The starting design was a 115-residue nanobody directed at a RusA family crossover junction endodeoxyribonuclease from Deinococcus. Every structure and binding outcome described here is a computed prediction, and none was measured experimentally.

Target sequence: MQTNDVIFEMVLPRRPVSYNARGRPGYRRWKDYIINHAKILWRESILEGSDYYFQIIYICHENPVDVDNIIKGVQDALVGVLYADDVNISDISAHRRFTSEKIIIEELPDKLRNELDNRQQMADTVYFRLCKSRGIGSFT

Starting nanobody: QVQLVESGGGLVQAGGSLRLSCAASGFTSSVSVWYWYRQAPGKEREWVAAINTARDITEYADSVKGRFTISRDNAKNTVYLQMNSLKPEDTAVYYCYVEYKNTYWGQGTQVTVSA

The predicted pose of the binder on its target:
Amino acid sequence: MQTNDVIFEMVLPRRPVSYNARGRPGYRRWKDYIINHAKILWRESILEGSDYYFQIIYICHENPVDVDNIIKGVQDALVGVLYADDVNISDISAHRRFTSEKIIIEELPDKLRNELDNRQQMADTVYFRLCKSRGIGSFT
Amino acid sequence: QVQLVESGGGLVQAGGSLRLSCAASGFTSSVSVWYWYRQAPGKEREWVAAINTARDITEYADSVKGRFTISRDNAKNTVYLQMNSLKPEDTAVYYCYVEYKNTYWGQGTQVTVSA
């Protein structure tokens, strides 16, 4: 991932809630949590462009939520905060790693690496960033 | 380096008040977004309140709206949490959390609310 094209990034120092739990109060609280954290950090106008790359990295202590079930909840929560419609996201990557794994620290986004170094307990953490999309060849 | 130190915790009866402080040191840049989190025994850490100090914009978890107020003293590089009308379910260790270029956690301060 090239670092100079990051539009927005955020650490959410808690466990995500699966999209499969939508319609339950816990899922609504998860979306509200994301909205409130993003709103207070993102102070620009809603992005009007298209062709964005959304990346999510989930650091899991145990009993993971399936990684594909954390994408939609975060993307949906950011509609009306970062962008008007998530149809403008044309590239997605999602990654789950366990806290017990050896993680190549130099390859993590700087903000996530800093959180993993500074946190006082091993707990679930969600990181995401939004970038401009690149040519399809950069993914192949 | 950067340190966040919470203070002001203690034991208080239900209906009482406490004011928590989070003082930051080692910062040389404008830190604009501060959060309070809390963790009750046997529970996951949960968000309580946030402030963007550059714009004096605040957000609160539903469970504390109307009872808690987050504020800042820029001269002291300190953020406060005024907690009024305390309930036993507010019992927790309260943590200061800062996110800007990097993320930082304080060590926590214990708040205990007795019936």

Residues are numbered sequentially along each chain, without an antibody scheme. The nanobody's CDR1, CDR2 and framework residues Y37 and W47 lay against the target helix carrying Y33, H37, I40 and L41, with CDR2 reaching target R43 in the loop beyond. CDR3 met target V11 and P13 and a second helix bearing K111, N114 and E115. This design was the current lead at the outset.

## Y35G

Y35G in CDR1 made the modelled interaction much weaker. The tyrosine had rested against target H37 and I40, whereas glycine kept no stable contact. Removing the ring probably left this face of the helix uncovered.

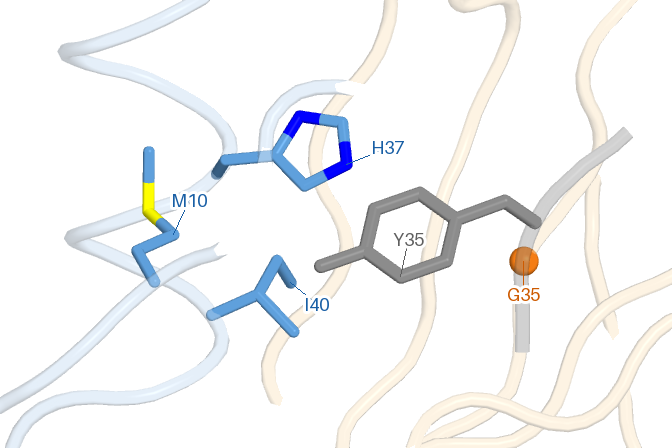
Y35G beside target M10, H37 and I40, with the old side chain gray, the new one orange and target residues blue. The close-ups each come from a single predicted structure, whose polar contacts are dashed; some don't hold up in repeat predictions, and the text doesn't count them.

## T103S

With T103S in CDR3, the modelled interface deteriorated sharply. Serine retained hydrogen bonds to target E115 and N118 but lost threonine's packing against target V11 and its bonds to N114. In this setting, the methyl group may have helped seat the loop.

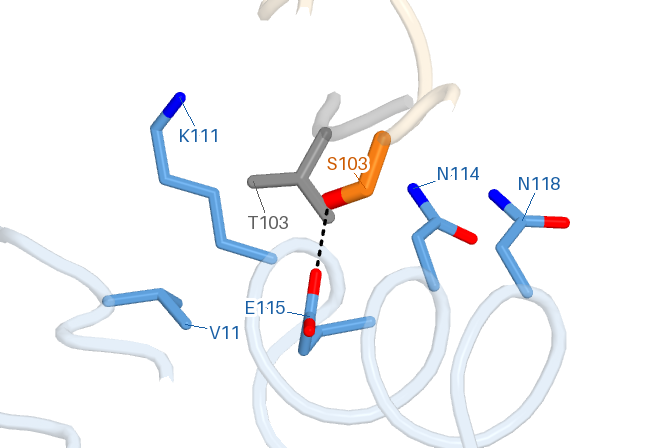
T103S with target V11, K111, N114, E115 and N118.

## Y104R

The modelled interaction became far weaker with Y104R in CDR3. Tyrosine had only grazed target N118, and arginine found no lasting partner. Binder Y100 lost its backbone hydrogen bond to target K111, among other shifts, but the local contacts did little to explain so large a decline.

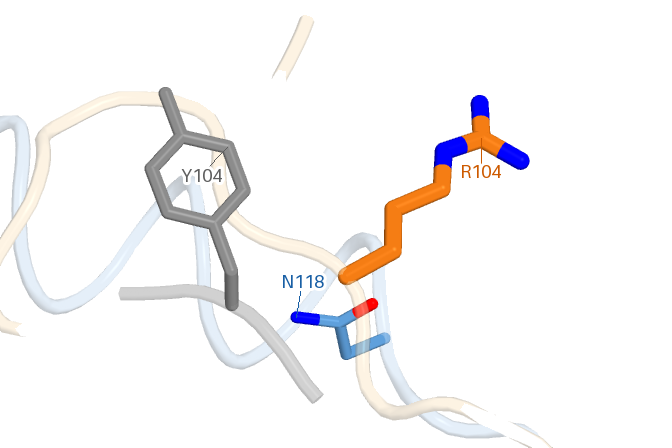
Y104R near target N118.

## E59D

E59D in CDR2 weakened the modelled interaction. Glutamate had formed a salt bridge with target K39, while aspartate hydrogen-bonded to target N36 instead, presumably because of its shorter reach. Binder Y37 and W47 also lost some of their contacts with that helix.

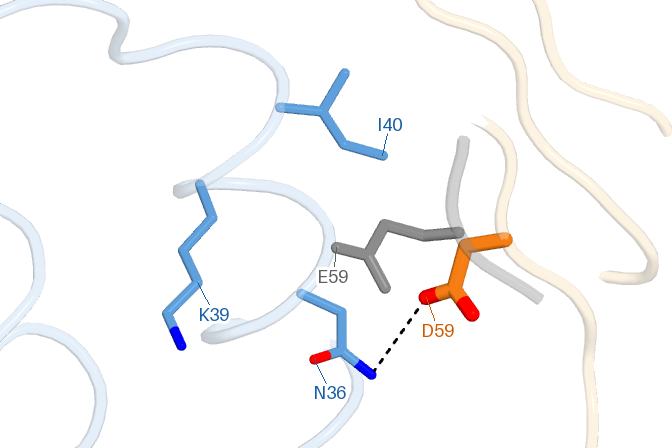
E59D with target N36, K39 and I40.

## Y100W

Y100W in CDR3 left the modelled interface about as good as before and was not kept. Both residues hydrogen-bonded to target K111 through their own backbone, which may explain why exchanging the aromatic rings mattered little.

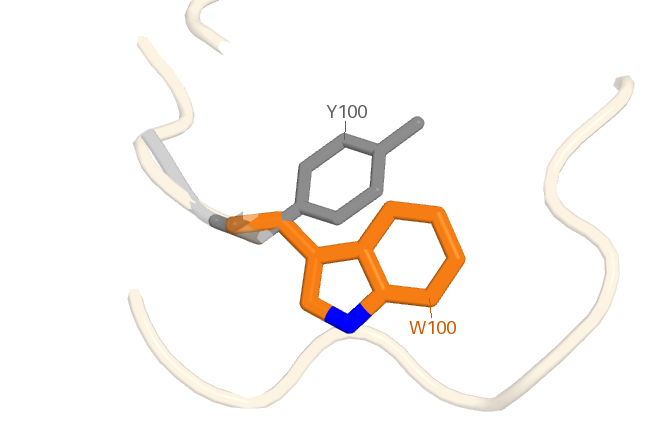
Y100W, with no target residue near enough to be drawn.

## N52P

N52P in CDR2 caused a large deterioration in the modelled interface. Proline still touched target I40 but could not donate asparagine's hydrogen bond to its backbone. Binder R55 also lost its bond to the backbone of target R43, suggesting a disturbed CDR2 loop.

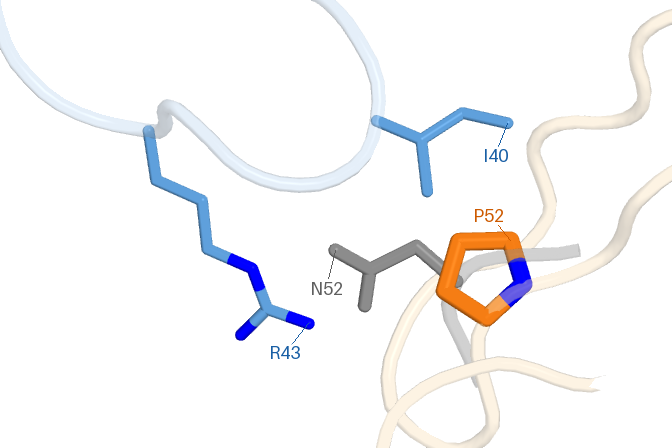
N52P beside target I40 and R43.

## V33E

The CDR1 mutant V33E had a much weaker modelled interaction. Like valine, glutamate lay against target I40 and L41. The likely cost was placing a charge on this hydrophobic patch without a compensating partner.

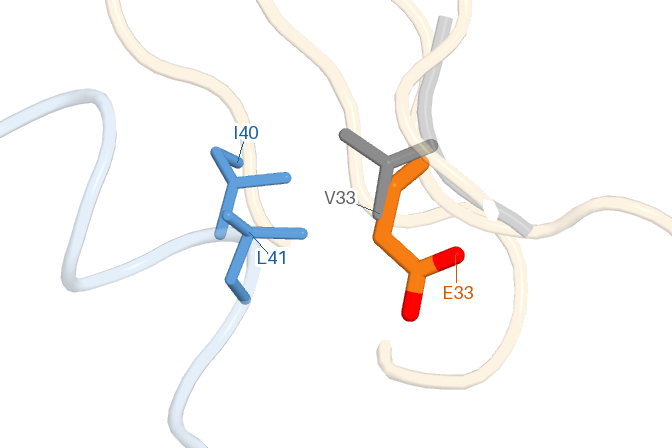
V33E with target I40 and L41.

## I57P and T103D

When I57P and T103D were combined, the modelled interface deteriorated severely. Isoleucine had contacted target R43, and threonine target V11, N114, E115 and N118, but the mutant could not be placed reliably. Proline may have distorted CDR2, or aspartate may have repelled target E115, and the two effects could not be separated.

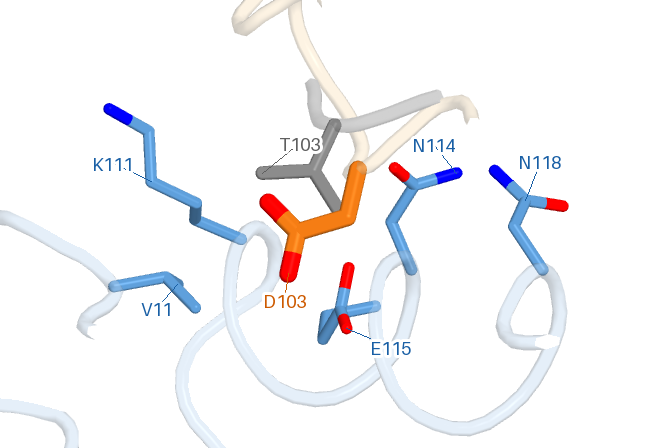
T103D, overlaid on the earlier design's pose, with target V11, K111, N114, E115 and N118.

## Y100L and Y104K

Together, Y100L and Y104K greatly weakened the modelled interaction. Leucine lost the backbone hydrogen bond to target K111, although lysine made fuller contact with target N118 than tyrosine had. Binder K101 gained a salt bridge to target D110, while binder V33 left target L41. This suggested an unfavorable rearrangement, attributable to neither mutation alone.

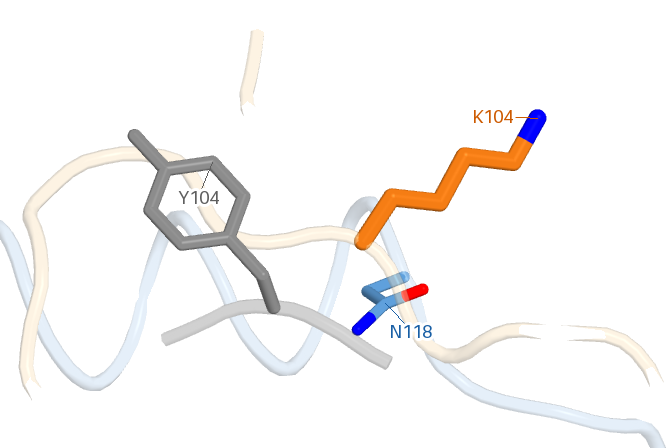
Y104K next to target N118.

## N52I

The modelled interface deteriorated markedly with N52I. The mutant had no trustworthy placement, so its contacts were unknown. Isoleucine's side chain cannot replace asparagine's hydrogen bond to the backbone of target I40 and offers no alternative polar contact, a plausible cause.

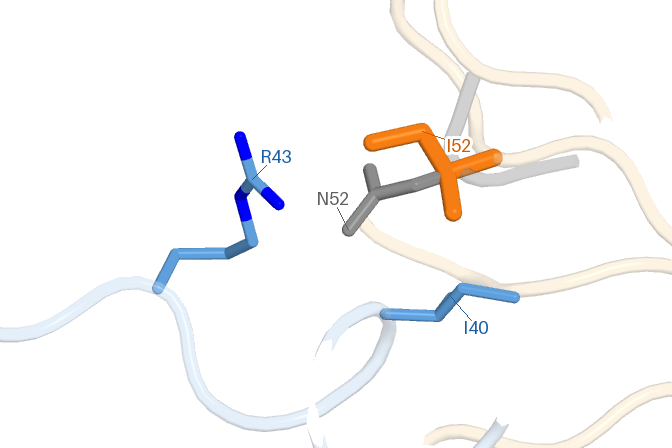
N52I with target I40 and R43.

## T103V

T103V gave a weaker modelled interaction. Valine, similar in shape to threonine, stayed against target V11 and E115 but gave up the side-chain hydrogen bonds to target N114 and E115. The hydroxyl therefore seemed useful beside this polar helix.

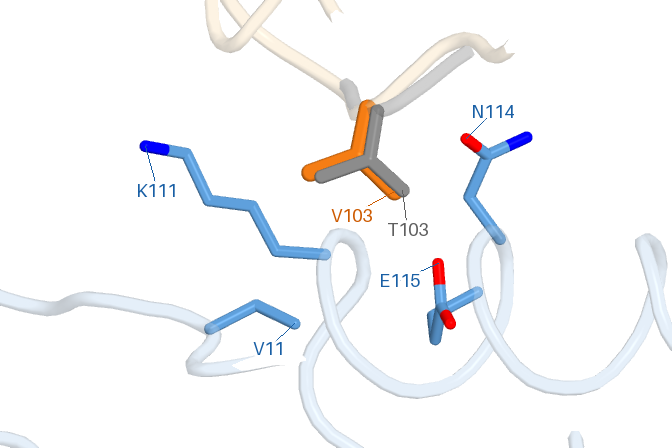
T103V among target V11, K111, N114 and E115.

## N52S and R55L

Pairing N52S with R55L in CDR2 made the modelled interaction far weaker. The original side chains had hydrogen-bonded to the target backbone at I40 and R43, respectively. Both bonds may have been lost, but the mutant's position was too uncertain to tell.

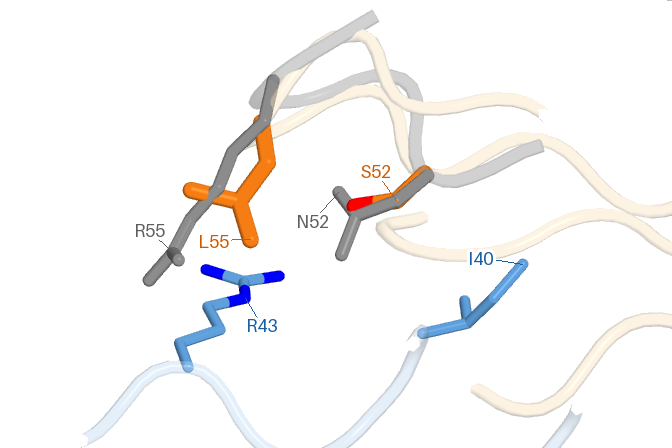
N52S and R55L with target I40 and R43.

## E99Q

E99Q in CDR3 improved the modelled interface, and this mutant replaced the starting design as the current lead. Glutamine gave up the salt bridge to target K111 but kept the hydrogen bond to the backbone of target V11. It still lay against target V11, L41 and K111 and now reached M10. A neutral amide probably suited these largely nonpolar surroundings better than a carboxylate. Binder Y97 and T103 also gained hydrogen bonds to target E115.

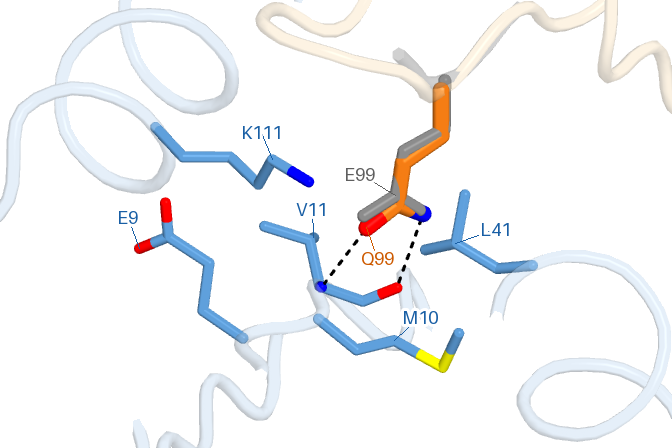
E99Q with target E9, M10, V11, L41 and K111.

## I57Y and T103V

Adding I57Y and T103V to the current lead weakened the modelled interaction, and neither was kept. Tyrosine maintained contact with target I40 and R43 and added a hydrogen bond to target K39. Valine lost the hydroxyl's bonds to target E115. The decline echoed that of T103V alone, leaving the effect of I57Y unresolved.

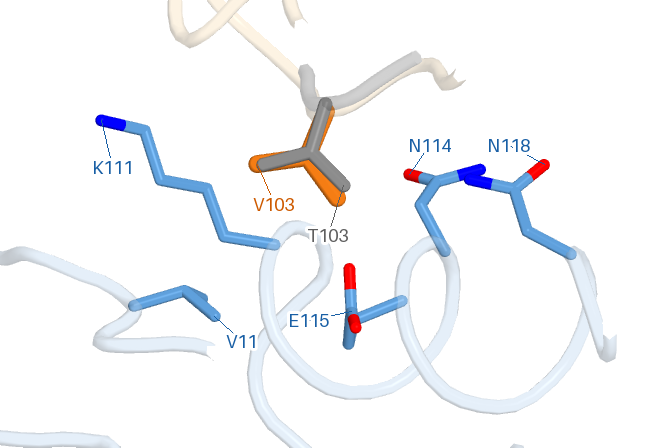
T103V with target V11, K111, N114, E115 and N118.

## Y35F

The modelled interaction grew stronger with Y35F, which joined E99Q in the current lead. Phenylalanine preserved the packing against target H37 and I40 and extended it to L41. Read alongside Y35G, this suggested that the ring did the useful work and that the hydrophobic patch favored it without a hydroxyl.

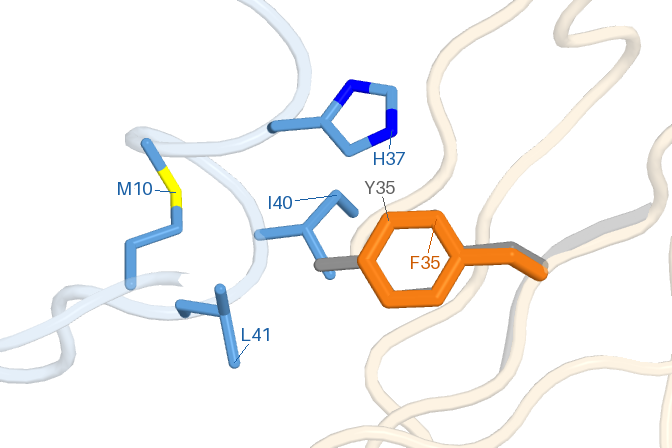
Y35F beside target M10, H37, I40 and L41.

## N52E

N52E made the modelled interaction neither appreciably stronger nor weaker, so asparagine stayed. Glutamate lost the hydrogen bond to the backbone of target I40 but still touched that residue and formed a salt bridge with target R43. One polar contact apparently compensated for the other.

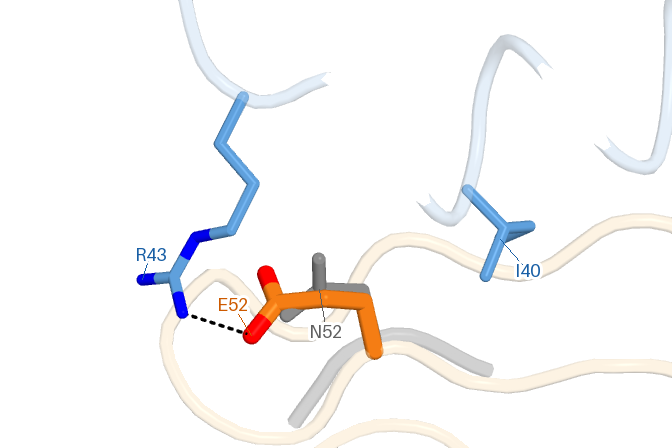
N52E near target I40 and R43.

## R55Y and T103S

With R55Y and T103S, the modelled interface improved, and both were carried forward. Tyrosine lay against target R43 as arginine had, possibly benefiting from its lack of positive charge. Serine left target V11, kept a hydrogen bond to target E115, and formed new ones to target N114 and the backbone of K111. Binder K101 also bonded to that backbone, while binder Q99 withdrew from target L41 and K111.

T103S alone had greatly weakened the starting design's modelled interaction. The other mutations may have let CDR3 settle differently here, but neither member of this pair could be credited separately.

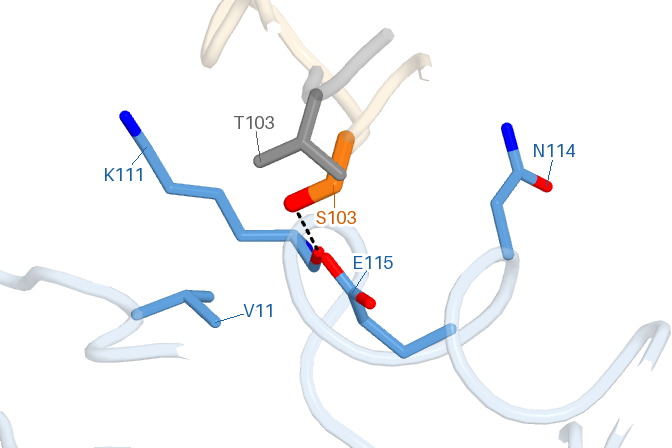
T103S among target V11, K111, N114 and E115.

## The resulting design

The best design carried Y35F, R55Y, E99Q and T103S. Its modelled interface was much improved over the start and was predicted with confidence.

Final nanobody: QVQLVESGGGLVQAGGSLRLSCAASGFTSSVSVWFWYRQAPGKEREWVAAINTAYDITEYADSVKGRFTISRDNAKNTVYLQMNSLKPEDTAVYYCYVQYKNSYWGQGTQVTVSA

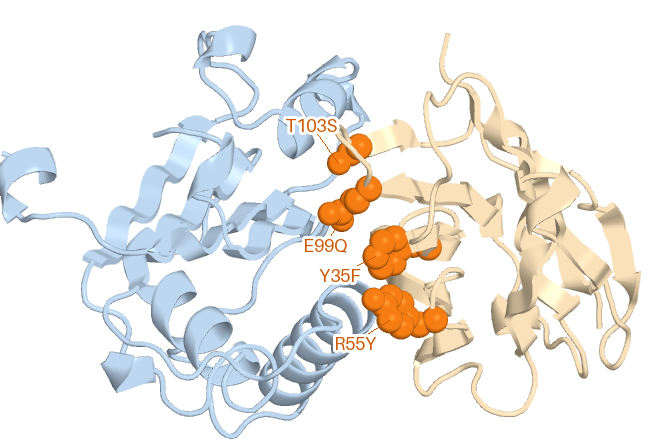
The final complex, with the target pale blue, the binder pale orange and side chains differing from the start shown as orange spheres.

## What this target wants

The predictions favored nonpolar cover for target H37, I40 and L41, supplied by binder V33 and F35. Binder Y37, W47, Y97 and W105 added aromatic contacts around target P13 and Y33, though they were never varied. In CDR2, position 52 appeared to need a polar group that reached the target, either asparagine to the backbone of I40 or glutamate to R43. In CDR3, the predictions favored neutral glutamine at 99 against target V11, backbone hydrogen bonds to target K111, and a hydroxyl at 103 facing target E115. Binder Y55 and S103 were favored only as a pair, with F35 and Q99 already present.

The predictions argued against removing the binder's ring at 35, putting an acid at 33, placing proline or isoleucine at 52, shortening E59, or using valine at 103. Both mutants with a positive charge at binder position 104 also fared poorly, although the original tyrosine scarcely reached the target.